Client: Which surface of the target does this binder cover?

Consultant: A patch of strands bearing hydrophobic side chains, the helices beside it and a long, partly acidic loop, on a DUF2642 domain-containing protein from Bacillales. All structures and binding effects here are computed, not measured.

Client: The target is: MKVKENIGKYIKLEISGKKFISGLLVDIGSDIWVVFNGTDYLYIPTVHCQNWQLLKKDEIAEIIFNDEPTPIYNHNEETSLRKTLTSAKGIFTEIYVTSNQALHGYIISIMNNYFVFYSPIYKTMFISLNHLKWLIPYTNNQRPYGLSNANLPVNPSNITFARSYEVQIEKLLGELIVFNIGENENVIGKIQGIKNNFVELIGAKEDPIYINLQHIKTVHMT

The starting 83-residue minibinder is: SELLKGLSPRRAYFKVSKAAWVGGAPEEAKKAFREKLRNLPRAEKEKFIAFFKKTLAGLEASGDPRSAEVIELLKEVIAELEQ

The two are predicted to dock like this:
Amino acid sequence: MKVKENIGKYIKLEISGKKFISGLLVDIGSDIWVVFNGTDYLYIPTVHCQNWQLLKKDEIAEIIFNDEPTPIYNHNEETSLRKTLTSAKGIFTEIYVTSNQALHGYIISIMNNYFVFYSPIYKTMFISLNHLKWLIPYTNNQRPYGLSNANLPVNPSNITFARSYEVQIEKLLGELIVFNIGENENVIGKIQGIKNNFVELIGAKEDPIYINLQHIKTVHMT
Amino acid sequence: SELLKGLSPRRAYFKVSKAAWVGGAPEEAKKAFREKLRNLPRAEKEKFIAFFKKTLAGLEASGDPRSAEVIELLKEVIAELEQ
């Protein structure tokens, strides 16, 4: 039996990476919180909810409610991160993972511990489920970057994605790749190998760099 | 009523419930909100009932006295929608 005693409260929520979200806590699922900040519904994995406190009256009064988007979950069912990602497929979506940089695009496929995300900027990306901090599906028929649907998500029927993140990264052996949206030069390089939970990259100066797989939050190619 | 004119039922809820949290929702606003819900198709009413019941259960379990007006509003709305 779940206790959902925080639903309906105005909260300030700190999530991983010193990010703060203020709004109305509208639902709690098995592993996700849903917060409406006056503009968007944010779907936040519980593992990234660090702490929260009630907003003061003056903070509540300052929230401006704009035109309300349609939520993507069914209130009659317990929601979850996986159900939310599945429901968001085909919808232009904002995600936040790392590097103080929100990503915009489309969920293509959802695998065991990662999902495939198409960004108009970075193209195909592999996103660790463990590091997803929030998801905002834009249900109001937005046109990202002013692009038409003909210029947006690729549905490659002949591309096979691995079931696990680790194996998907192994498939990129020999490729020049960018981890974590290029947070620094030490996460950009050619994959030489993977052993004992570390990826060996060859950097721009031909120096080997060893990156812990658990800290690889996003992957995209150049 | 001119109150809440042009607002979706969800936005009307957020406006009225916010007022209830910060200093009291006017009775005219609560009445206008109930009128918006009354005219919804059955399928939409059921979605709102589910949302309101989940919210009400959370607020009652919390025991926070600041939510008393919102609790009262939700009880009235649920009862009306289930007629």
């Amino acid at each position: 039996m779940k206790v959902k005693e925080n639903i309906g409260k105005y909260i300030k929520l700190e999530i991983s990476g010193k990010k703060f979200i203020s709004g109305l806590l509208v639902d709690i699922g098995s592993d996700i919180w849903v917060v409406f900040n006056g503009t968007d519904y944010l779907y936040i994995p519980t593992v990234h909810c660090q702490n929260w406190q009630l907003l003061k009256k003056d903070e509540i009064a300052e929230i401006i409610f704009n035109d309300e988007p349609t939520p993507i979950y069914n209130h009659n069912e317990e929601t979850s991160l996986r159900k939310t990602l599945t429901s968001a497929k085909g919808i232009f979506t904002e995600i936040y993972v790392t590097s103080n940089q929100a990503l915009h695009g489309y969920i293509i496929s959802i695998m065991n511990n990662y999902f495939v995300f198409y960004s108009p900027i970075y193209k195909t990306m592999f996103i660790s489920l463990n590091h997803l901090k929030w998801l905002i599906p834009y249900t109001n028929n937005q046109r990202p970057y002013g692009l038409s649907n003909a210029n947006l998500p690729v549905n490659p029927s002949n591309i096979t994605f691995a079931r696990s993140y680790e194996v998907q990264i192994e498939k990129l052996l020999g490729e020049l790749i960018v981890f974590n949206i290029g947070e620094n030069e030490n996460v950009i390089g050619k994959i030489q190998g993977i052993k004992n939970n570390f990826v060996e990259l060859i950097g721009a100066k031909e120096d080997p760099i060893y990156i812990n797989l658990q800290h690889i939050k996003t992957v995209h190619m150049t | 009523s001119e109150l809440l004119k042009g607002l979706s039922p969800r936005r009307a809820y957020f406006k009225v419930s916010k007022a209830a949290w910060v200093g009291g929702a006017p009775e005219e606003a609560k009445k206008a909100f109930r009128e918006k819900l009354r005219n919804l198709p059955r399928a939409e009413k059921e979605k709102f009932i589910a949302f309101f019941k989940k919210t009400l259960a959370g607020l009652e379990a919390s025991g926070d006295p600041r939510s008393a007006e919102v609790i009262e509003l939700l009880k009235e709305v649920i009862a009306e929608l289930e007629q």

Tell me if p.Lys18Met/p.Trp21Ile compromises binding. In binder helix 1, Lys18 touches target Ile60, Ala61 and Phe65 and hydrogen-bonds to the backbone nearby; Trp21 rests on target Lys9 and Tyr10.

Consultant: Yes, predicted binding is compromised, and no reliable pose emerges. Methionine cannot donate those hydrogen bonds and isoleucine offers less surface, so either could be responsible.

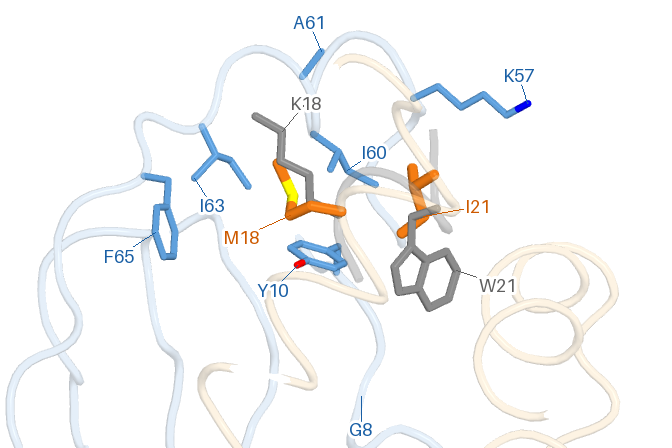
p.Lys18Met/p.Trp21Ile, with old side chains gray, new ones orange and target residues, including Tyr10, Ile60 and Phe65, blue. These views use one predicted model apiece and draw its polar contacts as dashes; the discussion ignores those that don't recur across predictions.

Client: How does binding shift, if at all, with p.Arg10Gln? Arg10, in helix 1, touches target Pro71 and forms a salt bridge with Glu68.

Consultant: It shifts downward in the prediction, leaving the binder's placement uncertain. In this design, the salt bridge probably matters.

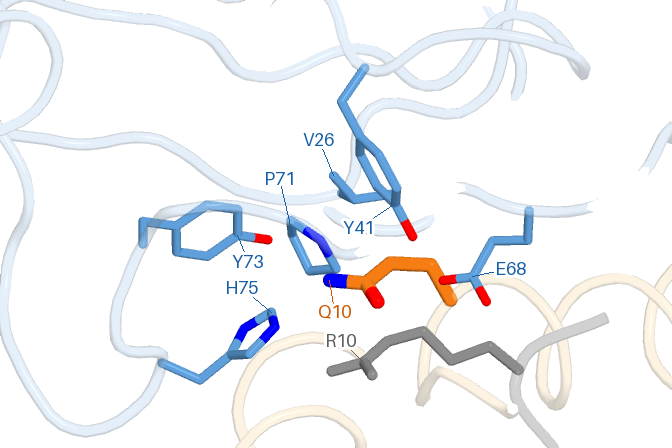
p.Arg10Gln laid onto the earlier pose, near target Glu68 and Pro71.

Client: True or false: p.Leu59Phe, where helix 3 meets target Gly8, makes a weaker binder.

Consultant: True, it is predicted to be much weaker, with no dependable pose. The ring may be too bulky so near the target's backbone.

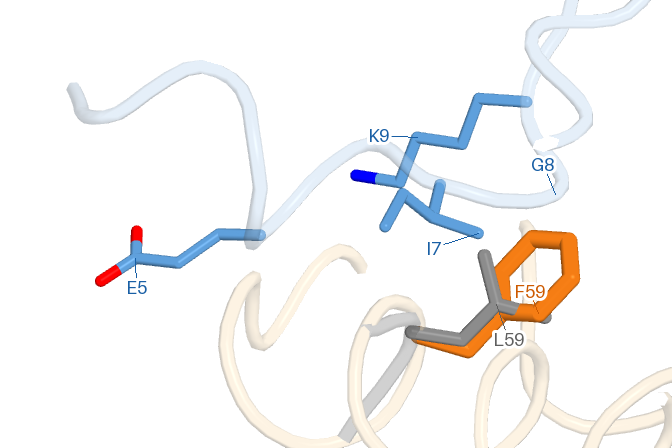
p.Leu59Phe beside target Gly8 and Lys9.

Client: Tell me if p.Ser17Gly/p.Lys54Gly compromises binding. Ser17 grazes target Tyr10; Lys54, in helix 3, touches target Ile7 and pairs with Asp27.

Consultant: Yes, modelled binding suffers badly and the pose is unresolved. A salt bridge is removed, and the glycines may loosen both helices.

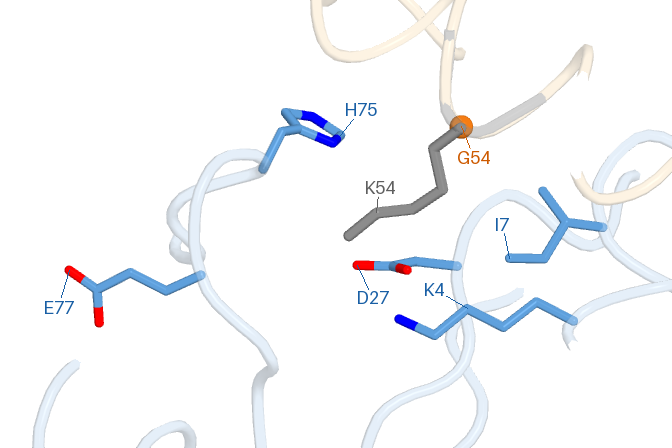
p.Lys54Gly laid onto the earlier pose, near target Ile7 and Asp27.

Client: How does binding shift with p.Lys18Tyr/p.Phe51Ser? Lys18 bonds to the backbone of target Ala61 and Ile63; Phe51, in helix 3, leans on target His75.

Consultant: Sharply downward, the prediction says, with no trustworthy placement. Losing the lysine's bonds, the phenylalanine's packing or both could explain it.

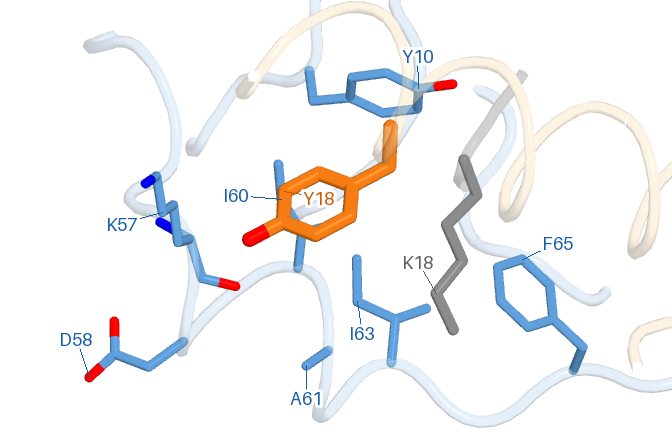
p.Lys18Tyr near target Ala61, Ile63 and Phe65.

Client: True or false: p.Lys54Glu/p.Ser62Ala weakens binding. Lys54 pairs with target Asp27, and Ser62 hydrogen-bonds to target Lys9.

Consultant: True, expected binding is weaker, and the new contacts are uncertain. Glutamate probably repels Asp27, while alanine lacks the bonding hydroxyl.

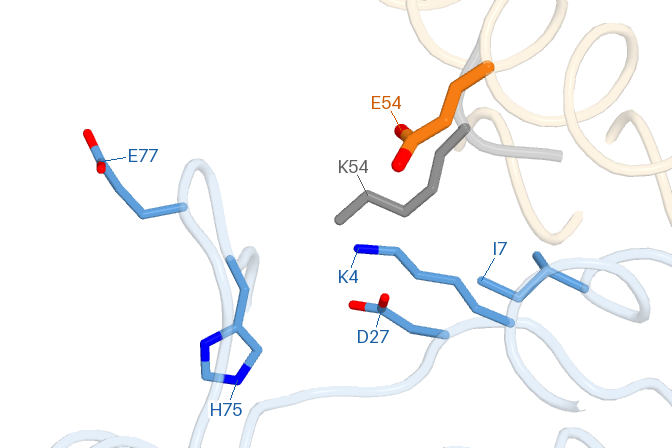
p.Lys54Glu near target Ile7 and Asp27.

Client: Tell me if p.Arg11Lys/p.Phe14Met/p.Lys18Ile/p.Lys54Arg compromises binding. Besides both lysines, this replaces Arg11, which pairs with target Asp67, and Phe14, nestled among target Leu24, Val26, Phe36, Tyr41 and Phe65.

Consultant: Yes, predicted binding falls steeply, without a clear pose. Binder positions 11 and 54 keep their charge, which casts suspicion on 14 and 18, though none is isolated.

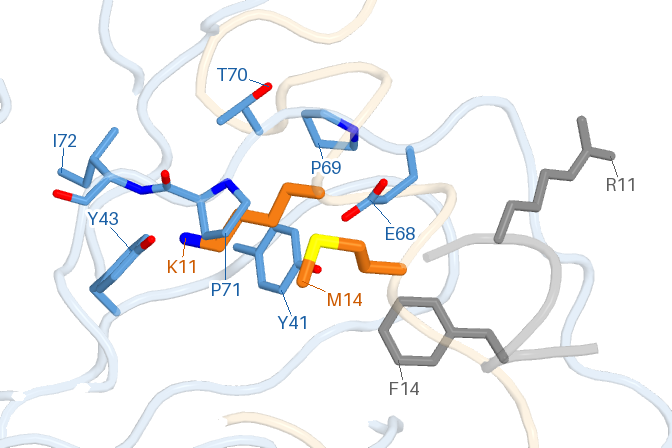
p.Arg11Lys/p.Phe14Met laid onto the earlier pose, near target Tyr41 and Glu68.

Client: How does the starting design's binding shift with p.Arg11Gln/p.Gly58Ser? Arg11 also bonds to the backbone of target Phe65 and Asn66; Gly58, in helix 3, skims target Lys4, Glu5 and Ile7.

Consultant: It shifts upward in the prediction, making this the best design so far. Ser58 hydrogen-bonds to the backbone of all three neighbours. Gln11 keeps only the Asn66 bond, and binder Arg10 stops packing against target Glu68. The serine's bonds may outweigh those losses, but the substitutions come together, and both carry forward.

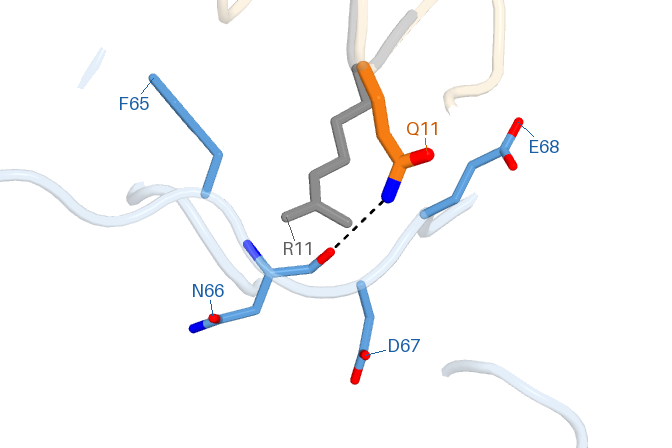
p.Arg11Gln beside target Asn66 and Asp67.

Client: True or false: p.Ser17His, at the helix 1 serine that brushes target Tyr10, weakens binding.

Consultant: False, computed binding strengthens, and the substitution stays. His17 lies against Tyr10 and hydrogen-bonds to it and to the backbone of target Gly8, apparently spanning a gap serine cannot. Binder Lys18 adds a backbone bond to Tyr10.

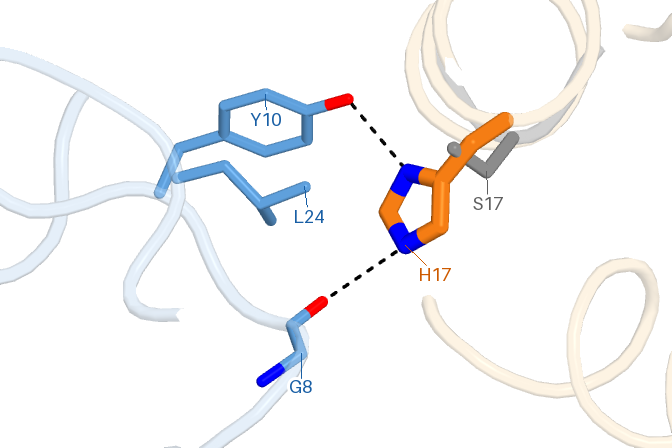
p.Ser17His among target Gly8, Tyr10 and Leu24.

Client: Tell me if p.Gln11Gly compromises binding, given Gln11's bond to the backbone of target Asn66.

Consultant: Yes, predicted binding is far below the best design so far. Gly11 makes no lasting contact, and binder Ala61 leaves target Glu5. Glycine may also destabilize helix 1.

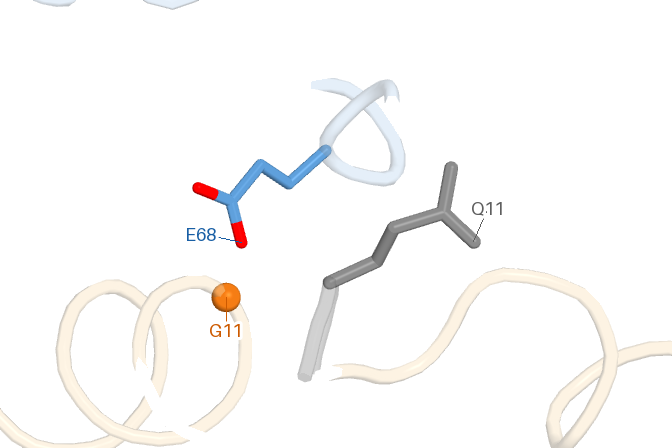
p.Gln11Gly near target Glu68, with the old binder laid onto the new pose.

Client: How does binding shift with p.Gln11Asp/p.Lys18Asn? Both old side chains bond to the target's backbone.

Consultant: Modelled binding shifts far downward, with no settled pose. Adding a negative charge and removing a positive one probably suits the acidic loop poorly, and asparagine has less reach.

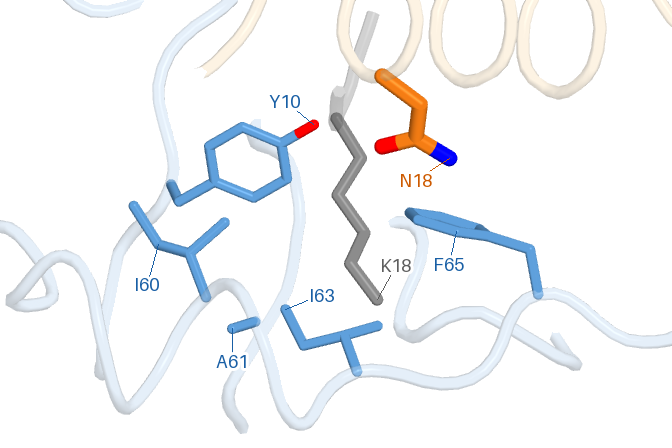
p.Lys18Asn laid onto the earlier pose, near target Ala61 and Ile63.

Client: True or false: p.Phe51Met, replacing the ring against target His75, makes a weaker binder.

Consultant: True, it is predicted to be weaker. Met51 finds no stable contact, suggesting that a flat, rigid ring fits the histidine better.

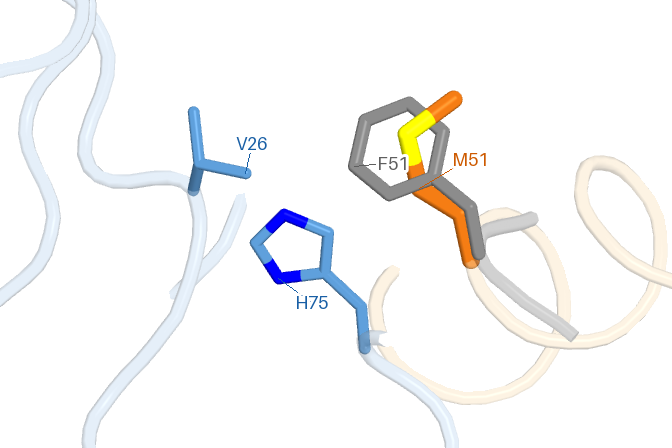
p.Phe51Met near target Val26 and His75.

Client: Tell me if p.Ser8Asn/p.Trp21Tyr compromises binding. Ser8, in a binder loop, hydrogen-bonds to target Glu68; Trp21 covers target Lys9 and Tyr10.

Consultant: Yes, expected binding drops heavily. Asn8 has no steady partner, Tyr21 keeps only Tyr10, and binder Gln11 loses its bond to target Asn66. Together these probably outweigh binder Val22's regained contact with target Ala61.

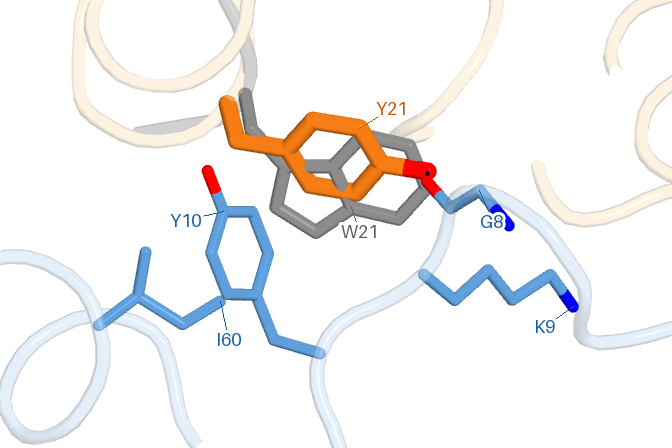
p.Trp21Tyr beside target Lys9 and Tyr10.

Client: How does binding shift with p.Arg10Gln/p.Val22Thr/p.Ala29Val/p.Arg38Lys? Arg10 now touches only target Pro71, Val22 meets target Lys57 and Ile60, and the other two, in helix 2, make no steady contact.

Consultant: Predicted binding shifts upward, and all four carry forward. Gln10 lies along target Thr70, Pro71 and Ile72 and bonds to the backbone of Tyr73; contacts at the other three positions are unchanged. Binder Phe14 and Glu44 gain target Thr70 and Ile72, respectively. Glutamine may fare better than in its earlier trial because Arg10 no longer has a salt bridge to lose, though its companions could contribute.

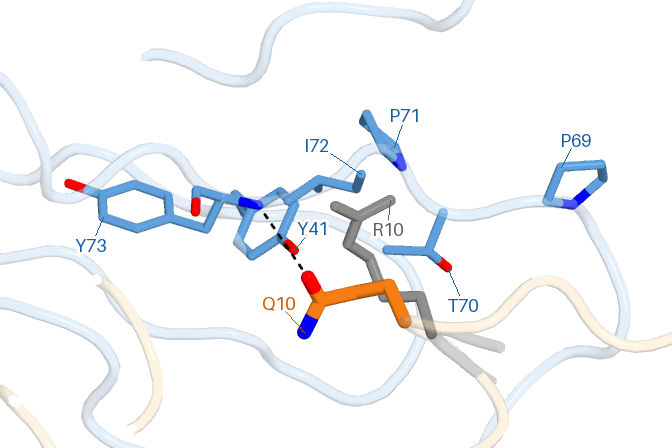
p.Arg10Gln along target Thr70, Pro71, Ile72 and Tyr73.

Client: True or false: p.Ser8Ala/p.Ser67Ala weakens binding. Ser8 now bonds to the backbone of target Thr70; Ser67, in helix 4, has no regular target partner.

Consultant: False, computed binding is stronger, and both are kept. Ala8 only grazes target Pro69 and Ala67 gains no partner, so the contacts don't explain the gain.

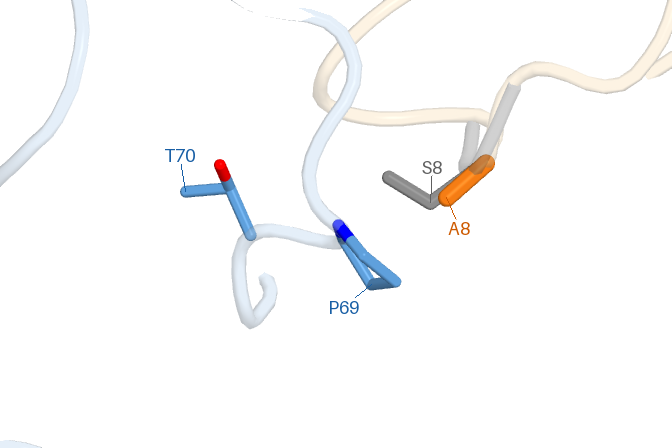
p.Ser8Ala near target Pro69 and Thr70.

Client: Tell me if p.Trp21Asp/p.Ser58His compromises binding. Trp21 still covers target Lys9 and Tyr10, and Ser58 bonds to target Lys4, Glu5 and Ile7.

Consultant: Yes, severely in the prediction, and no convincing pose remains. Aspartate gives up the aromatic surface, and histidine may crowd serine's niche.

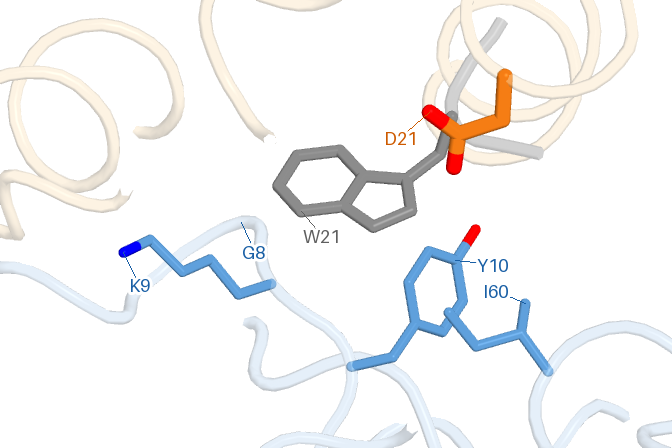
p.Trp21Asp laid onto the earlier pose, near target Lys9 and Tyr10.

Client: How does binding shift with p.Gln10Gly/p.Trp21Tyr? That replaces the same tryptophan and the glutamine lining target Thr70 to Tyr73.

Consultant: Modelled binding shifts far downward. Tyr21 retains target Lys9 and Tyr10 and adds Ile60, but Gly10 scarcely reaches Thr70. Target Ile72 loses binder Glu44 and Lys47 while gaining Phe51. A looser hold on the loop is plausible, although tyrosine may share the blame.

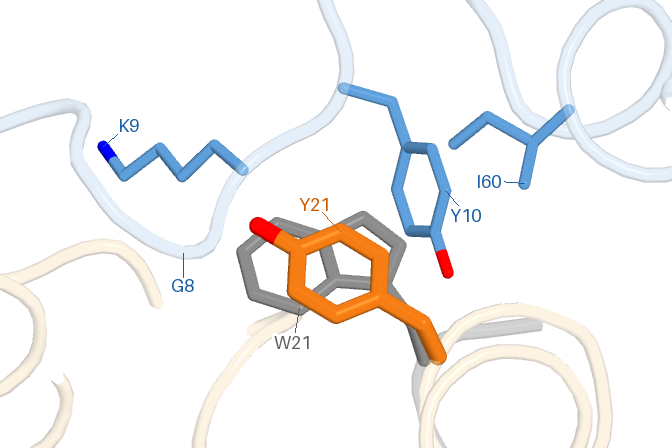
p.Trp21Tyr near target Lys9, Tyr10 and Ile60.

Client: Which design is best overall?

Consultant: The one carrying p.Ser8Ala/p.Arg10Gln/p.Arg11Gln/p.Ser17His/p.Val22Thr/p.Ala29Val/p.Arg38Lys/p.Gly58Ser/p.Ser67Ala. It is predicted to bind far better than the start, with a confidently modelled interface.

Its sequence is: SELLKGLAPQQAYFKVHKAAWTGGAPEEVKKAFREKLKNLPRAEKEKFIAFFKKTLASLEASGDPRAAEVIELLKEVIAELEQ

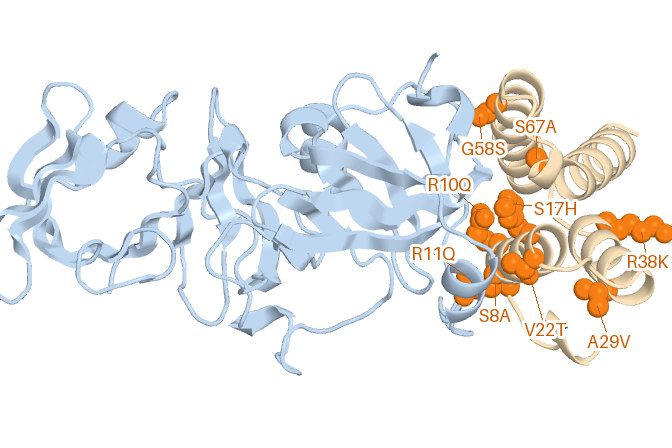
The final complex, with the target pale blue, the binder pale orange and side chains that differ from the start as orange spheres.

Client: What does this target want from a binder?

Consultant: In binder helix 1, the predictions favor aromatic side chains: Phe14 on the hydrophobic patch around target Leu24 and Phe36, and His17 and Trp21 around target Tyr10. They also favor side chains that bond to the target's exposed backbone: Lys18, Gln11 and, in the later design, Gln10.

In helix 3, they favor a ring at 51 against target His75, a positive Lys54 opposite target Asp27, a small hydroxyl at 58 and leucine at 59 over target Gly8.

They disfavor phenylalanine at binder position 59, methionine at 51 and glycine at 11. Other interface glycines, acids facing the target's acids, and replacements of Lys18 or Trp21 also look best avoided, though that evidence comes only from combined substitutions.